Designing a minibinder against RecQ-mediated genome instability protein 2

The target was RecQ-mediated genome instability protein 2 from Myida.

Target sequence: MSRILDQPARKMFLTHLTHCRHCAGSTGNSGASPESPSQTWSAEYEGKTIEFSMVTTQGVIIETKDSFDSILIDDGTAIALVKGCHKIAQQTQTVQASKGQYVMVVGQLLRTGSVPVIRPFKIQNLGHNAEMATMWPLEVIDGMNPNVL

Starting binder sequence: MRLRLFLAKYGKSDFTFVALRLYKNPDDILPIATFTAYVPIKPDDTEEEIKEKIKKEVKPFLEKHGIPPSALFFDKDLGISKDGNFFWAGDLYL

Predicted starting complex, target first:
Amino acid sequence: MSRILDQPARKMFLTHLTHCRHCAGSTGNSGASPESPSQTWSAEYEGKTIEFSMVTTQGVIIETKDSFDSILIDDGTAIALVKGCHKIAQQTQTVQASKGQYVMVVGQLLRTGSVPVIRPFKIQNLGHNAEMATMWPLEVIDGMNPNVL
Amino acid sequence: MRLRLFLAKYGKSDFTFVALRLYKNPDDILPIATFTAYVPIKPDDTEEEIKEKIKKEVKPFLEKHGIPPSALFFDKDLGISKDGNFFWAGDLYL
Repeated sequence: MSRILDQPARKMFLTHLTHCRHCAGSTGNSGASPESPSQTWSAEYEGKTIEFSMVTTQGVIIETKDSFDSILIDDGTAIALVKGCHKIAQQTQTVQASKGQYVMVVGQLLRTGSVPVIRPFKIQNLGHNAEMATMWPLEVIDGMNPNVL
Repeated sequence: MRLRLFLAKYGKSDFTFVALRLYKNPDDILPIATFTAYVPIKPDDTEEEIKEKIKKEVKPFLEKHGIPPSALFFDKDLGISKDGNFFWAGDLYL
């Protein structure tokens, strides 16, 4: 738990989360602490490997479910289910207002697939700011080729 | 059918990111097929060369789903900045 919060969340498109594999050693079978070990995933696209434990995503809320405990977000590349929003209730009050809102979600990938499932640690309403939505793709791509500093 | 396009390039990258989502019905929330690619581009590629590289990369996906390649039409400039950045998104109704 504490180790996943020690790593920066990786900026990703939702489509990156649709075909992920667990990284070696991420399951705890390799001698990880008896506490809940960090879950590390890998995504592979066009010969690139992206490894991550936490993700930062942005998208428009297109649907809400389960009395707003679940939301679907769409970032233009795919759709993801954000599940367990009530556990972060202070932040979710802005999500409850809800379809058409542009949000940032920081969280952990629970399940890969055609609609990946994310457990949120933070949800932030970014409003209807069209400039933020147009800048997000550039931030994701910039993060895929980080500078060595 | 509805084909949703998402194109993005950060100016320092040597590729354009491409994501397509195909919907059976225009109002569907979930696509029936998806495609992603990192289309290589060179610093001196023109906008038209970039568009043609994108069209060439997506052509097999379009043909697999019975979509003529001419359905992929860029009716506006990509909006490439001086730094080489662009973002282009849109829906094509088939």

None of these binders was made or assayed, and every structure and binding effect described is a computed prediction.

1. In simulations of the complex, the N85T variant bound less favorably than the starting design. The loop asparagine had rested against the target's L138, and threonine kept that contact, while the binder's Y10 also reached L138. These contacts did not explain the decline, and N85 was retained.

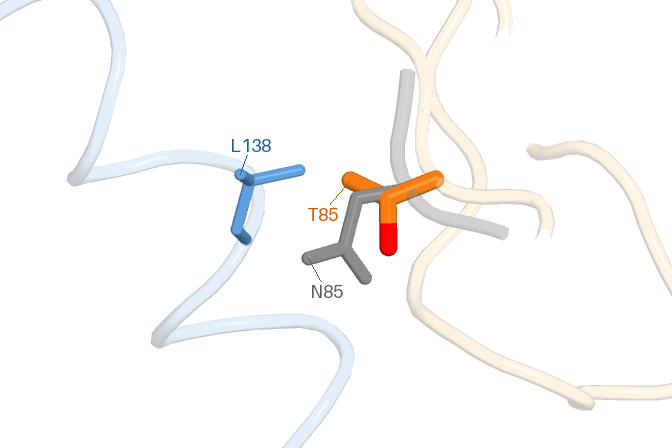
N85T beside target L138, with the old side chain in gray, the new one in orange and target residues in blue. In every panel, a dashed line is a polar contact in that particular model; a bond that most other predictions lack is treated as absent in the text.

2. Against the target, the N85S variant was predicted to perform on par with the working design, still the starting sequence. Serine also lay against the target's L138. Since both serine and asparagine served, threonine's branching near the backbone may have suited this loop poorly. The mutation was not kept.

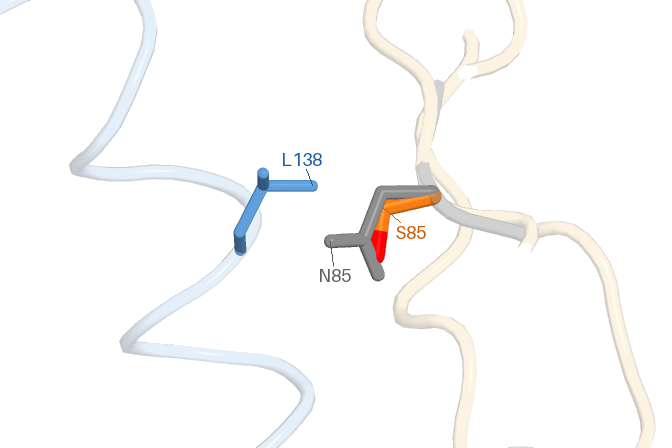
N85S beside target L138.

3. Introducing A8R gave far looser predicted binding. The alanine, in the binder's first strand, had only grazed the target's helical residues P137 and I141. With arginine, the complex could not be modelled reliably. A long, charged side chain was probably a poor match for this nonpolar surface, and alanine stayed.

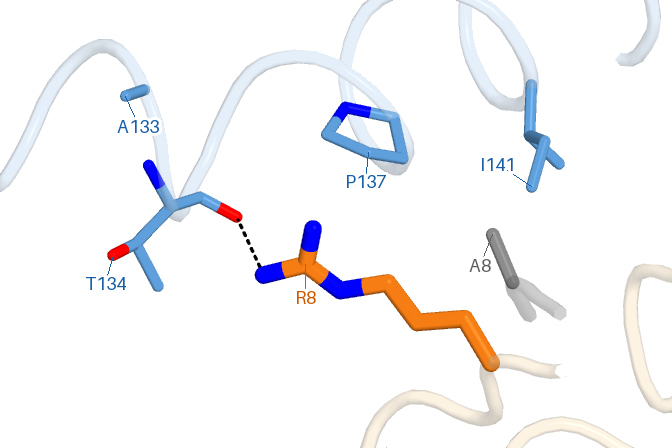
A8R with target A133, T134, P137 and I141.

4. When simulated with the target, the A8V variant bound about as favorably as the working design. Valine made fuller contact with the target's P137 and I141 and also reached its F13. The site evidently had room for a small hydrophobic group, but the added contact brought no clear gain, and valine was not adopted.

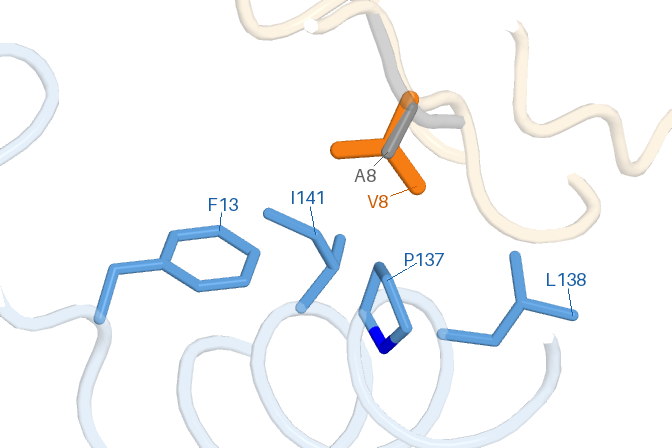
A8V with target F13, P137, L138 and I141.

5. The Y10W variant was predicted to perform far worse than the working design. The loop tyrosine had lain against I141 and D142 on a target helix, whereas tryptophan left the binder without a trustworthy placement. Its larger ring system may have been too bulky so near the helix. The mutation was discarded.

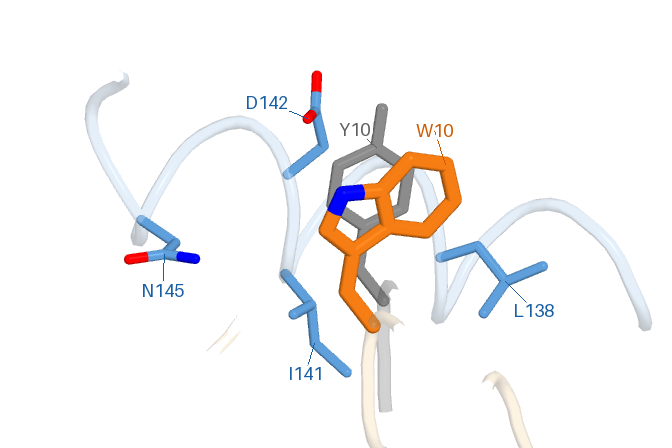
Y10W with target L138, I141, D142 and N145.

6. With R21Y, modelled binding became far looser. From the second strand, arginine had formed a salt bridge with the target's D74, hydrogen-bonded to the backbone of G76, and lain along G76, T77 and A78. No dependable arrangement emerged for the tyrosine variant, plausibly because a neutral ring could not replace the charge pairing. Arginine remained.

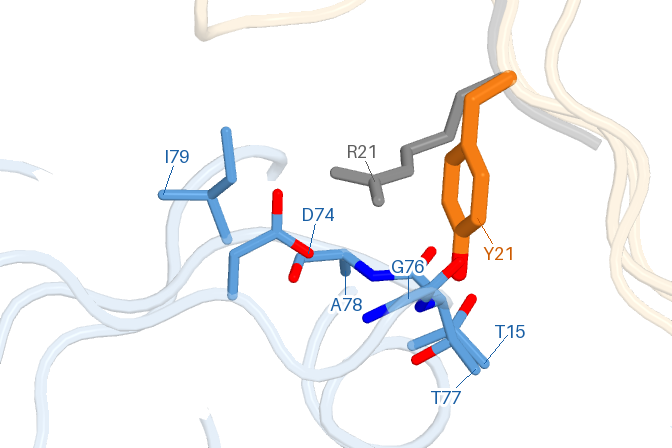
R21Y laid onto the earlier design's pose, with target T15, D74, G76, T77, A78 and I79.

7. In simulations, the Y10S variant bound far more favorably than the working design. Serine preserved tyrosine's contact with the target's I141 and made a hydrogen bond to D142, which tyrosine had merely leaned against. Together with the tryptophan result, this suggested that the position suited a short side chain holding a hydroxyl near the carboxylate. Y10S entered the working design.

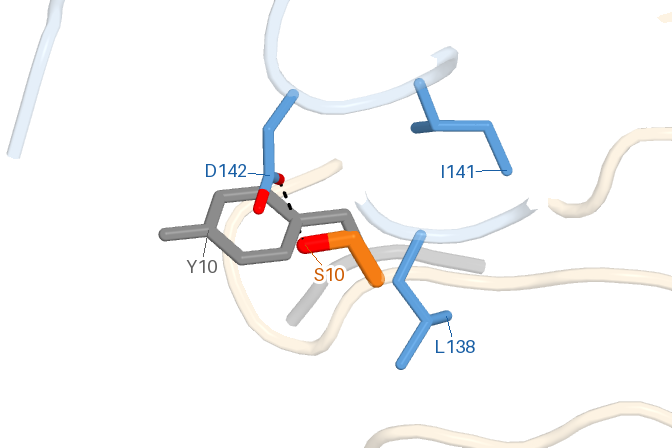
Y10S with target L138, I141 and D142.

8. Against the target, the K9Y variant had a far worse predicted performance than the new working design. The first-strand lysine had brushed the target's L138 and I141. Tyrosine kept only a faint contact with L138, while the binder's S13 came against the target's N145. These small shifts did not account for so large a loss. K9 was retained.

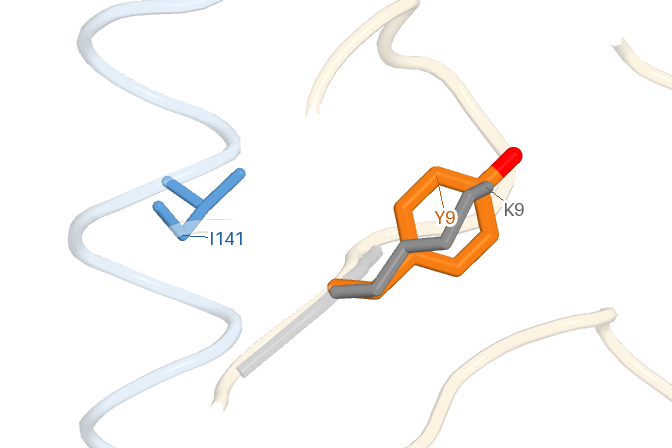
K9Y beside target I141.

9. Introducing F87V tightened predicted binding. In the fourth strand, phenylalanine had contacted the target's T134 and P137; valine held both and added L138. Valine is well suited to strands, and its compact hydrophobic side chain may have fitted this stretch of helix more closely than the ring did. F87V joined Y10S in the working design.

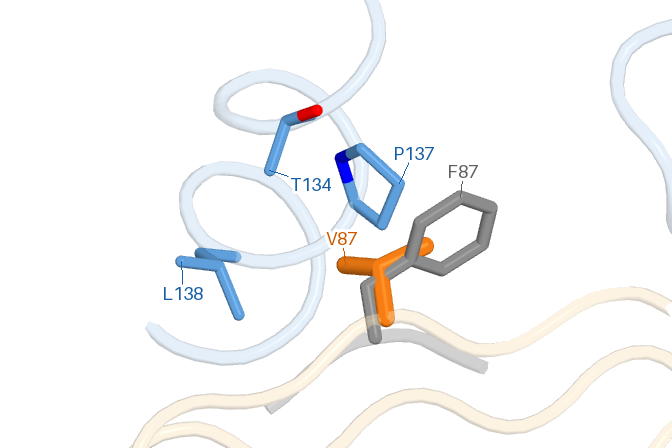
F87V with target T134, P137 and L138.

10. In the simulated complex, the A89N variant bound about as favorably as the working design. This fourth-strand alanine had made no lasting contact with the target, and asparagine only skimmed the target's G76. The amide apparently found no useful partner, and the mutation was left out.

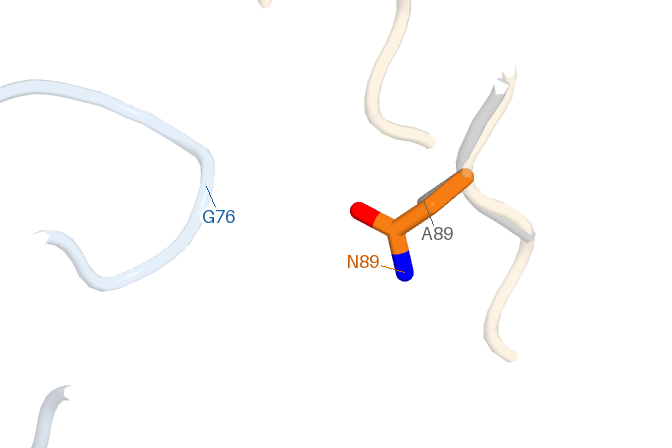
A89N near target G76.

11. The D83K variant was computed to perform on par with the working design. Neither side chain at this loop position consistently reached the target, which probably explained why reversing the charge mattered little. The binder's K12 lost its contact with the target's V148 at no evident cost. D83 stayed.

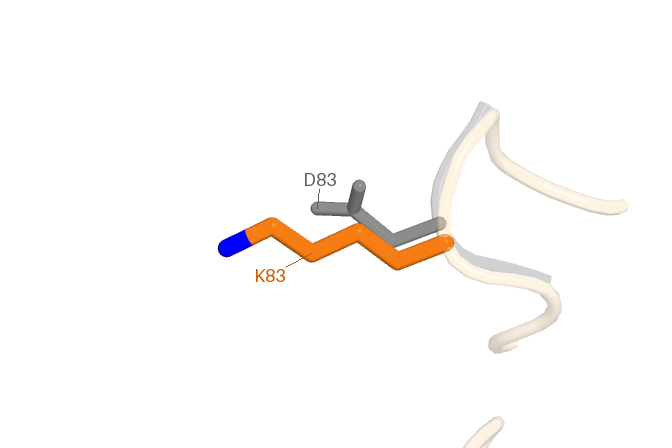
D83K, with no target residue close enough to be drawn.

12. With A8Y, predicted binding was far looser. Where alanine had lightly met the target's P137 and I141, tyrosine pressed against F13 and P137 and hydrogen-bonded to the backbone of the target's D75. However, the binder's F6 lost its contacts with the target's F13, T77 and P137. Tyrosine seemed to have gained its place at that neighbor's expense. With valine tolerated and arginine not, position 8 appeared limited by size, and alanine was kept.

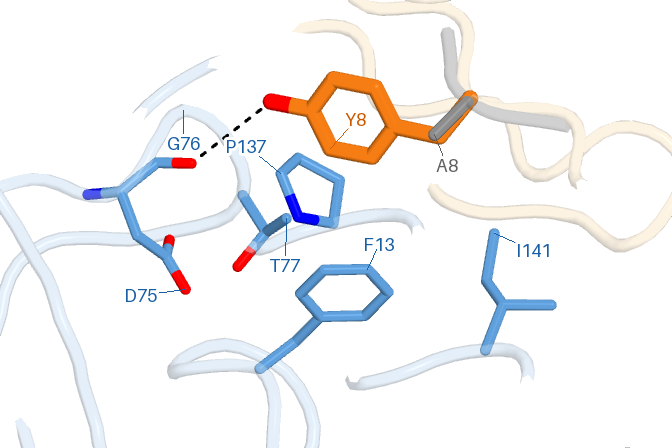
A8Y with target F13, D75, G76, T77, P137 and I141.

13. Simulations showed the binder's D75Q variant binding about as favorably as the working design. Neither aspartate nor glutamine in this loop engaged the target persistently. The contact between binder K12 and target V148 again disappeared without apparent penalty, suggesting that it contributed little. The mutation was not carried forward.

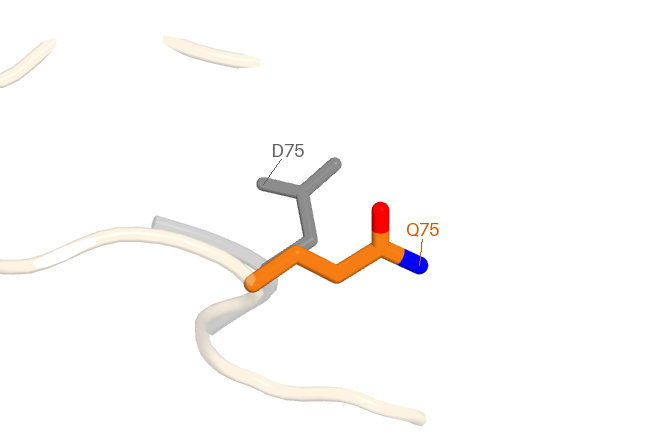
Binder mutation D75Q, with no target residue near enough to show.

14. Against the target, the I67V variant was predicted to match the working design. It shortened a hydrophobic loop residue by one carbon, and neither form had a regular partner on the target. I67 remained.

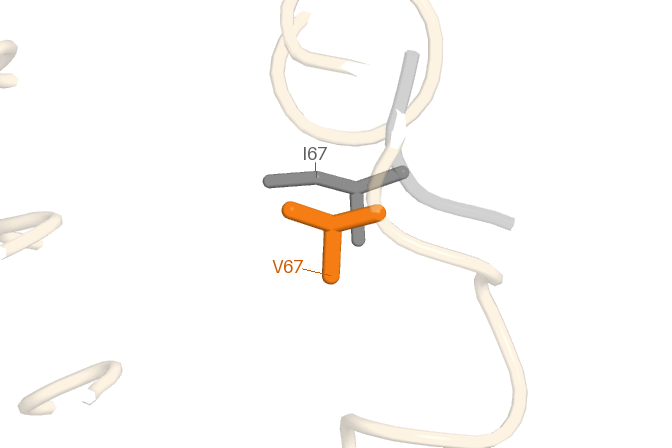
I67V, with no target residue within drawing range.

15. Introducing S70A left modelled binding essentially steady. This loop position lay outside the interface with either residue, so removing the hydroxyl cost no bond to the target. Serine was retained.

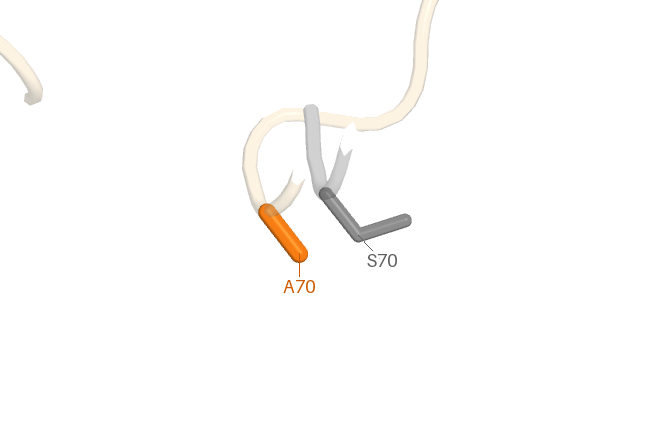
S70A, with no target residue close enough to appear.

16. In simulations, the G79K variant bound about as well as the working design. The binder's loop apparently accepted a long, charged side chain in place of glycine, but neither residue settled against the target. The working design was unchanged.

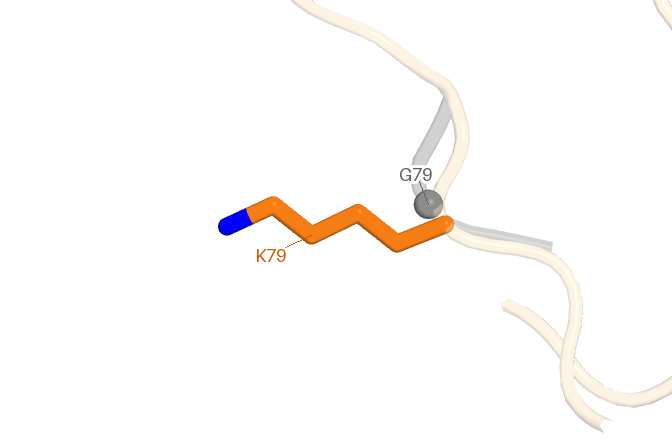
G79K, with no target residue near enough to be drawn.

17. The R21Y variant, now built on the design carrying Y10S and F87V, was predicted to perform worse than that working design. This time tyrosine could be placed: it lay along the target's D74, G76, T77 and A78, hydrogen-bonding to D74 and the backbone of T77 and A78. The binder's F17 and I29 also gained contacts with the target's T15 and I62, respectively. Arginine's salt bridge to D74 and its hydrogen bond to G76 were gone, however. The decline on both backgrounds suggested that neutral contacts could not make up for them, and R21 stayed.

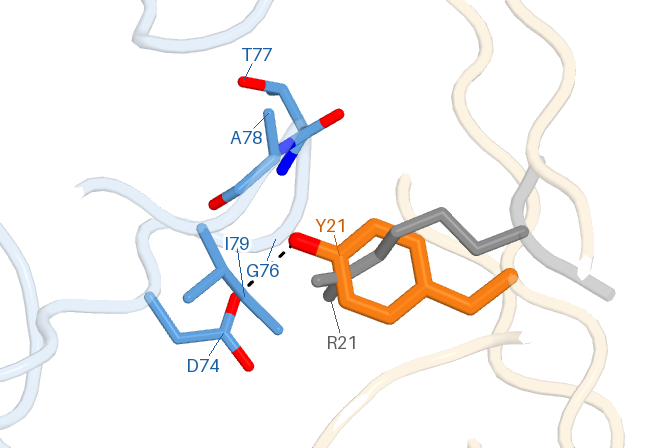
R21Y with target D74, G76, T77, A78 and I79.

18. With P31I, computed binding loosened. Neither residue at this loop position stayed in touch with the target, but the binder's adjacent L30 lost its contact with the target's V115. Proline restricts the backbone and may have held the loop in a shape that presented L30. The mutation was set aside.

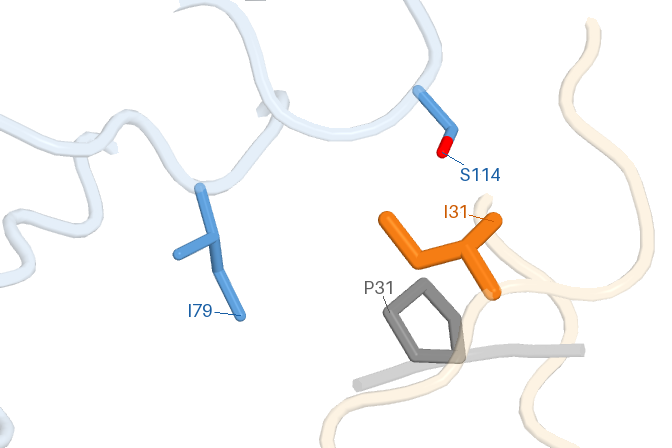
P31I with target I79 and S114.

The best design overall carried Y10S and F87V. Its interface was modelled with confidence, and it was predicted to bind far more favorably than the starting design.

Final binder sequence: MRLRLFLAKSGKSDFTFVALRLYKNPDDILPIATFTAYVPIKPDDTEEEIKEKIKKEVKPFLEKHGIPPSALFFDKDLGISKDGNFVWAGDLYL

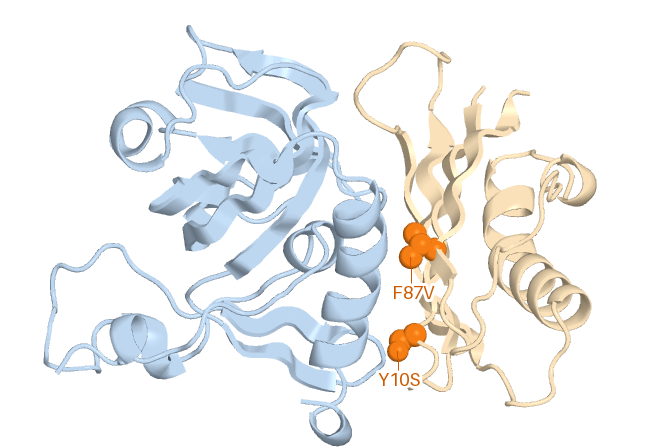
The whole final complex, with the target in pale blue, the binder in pale orange and the side chains that differ from the start as orange spheres.

Along the target's helical surface from T134 to D142, the predictions favored compact side chains: serine at binder position 10 to hydrogen-bond with D142, valine at 87 against T134, P137 and L138, alanine or valine at 8, and asparagine or serine at 85. At the target's D74–A78 segment they favored arginine at 21, pairing with D74 and bonding to the G76 backbone.

Other modelled contacts came from positions that were never varied. The binder's R4 also paired with target D74, its F6 and F17 covered target F13 and T77, and its F15 met I141. Binder A19 lay against T77, L30 against V115 and T36 against T15, while Y38 hydrogen-bonded to the target's H16.

The predictions disfavored arginine or tyrosine at binder position 8, tryptophan at 10, threonine at 85, and the replacements tried for K9, R21 and P31. The mutations at 67, 70, 75, 79, 83 and 89 made little difference. Overall, the models favored a close fit that preserved the charge pairing and neighboring contacts over larger side chains that added contacts of their own.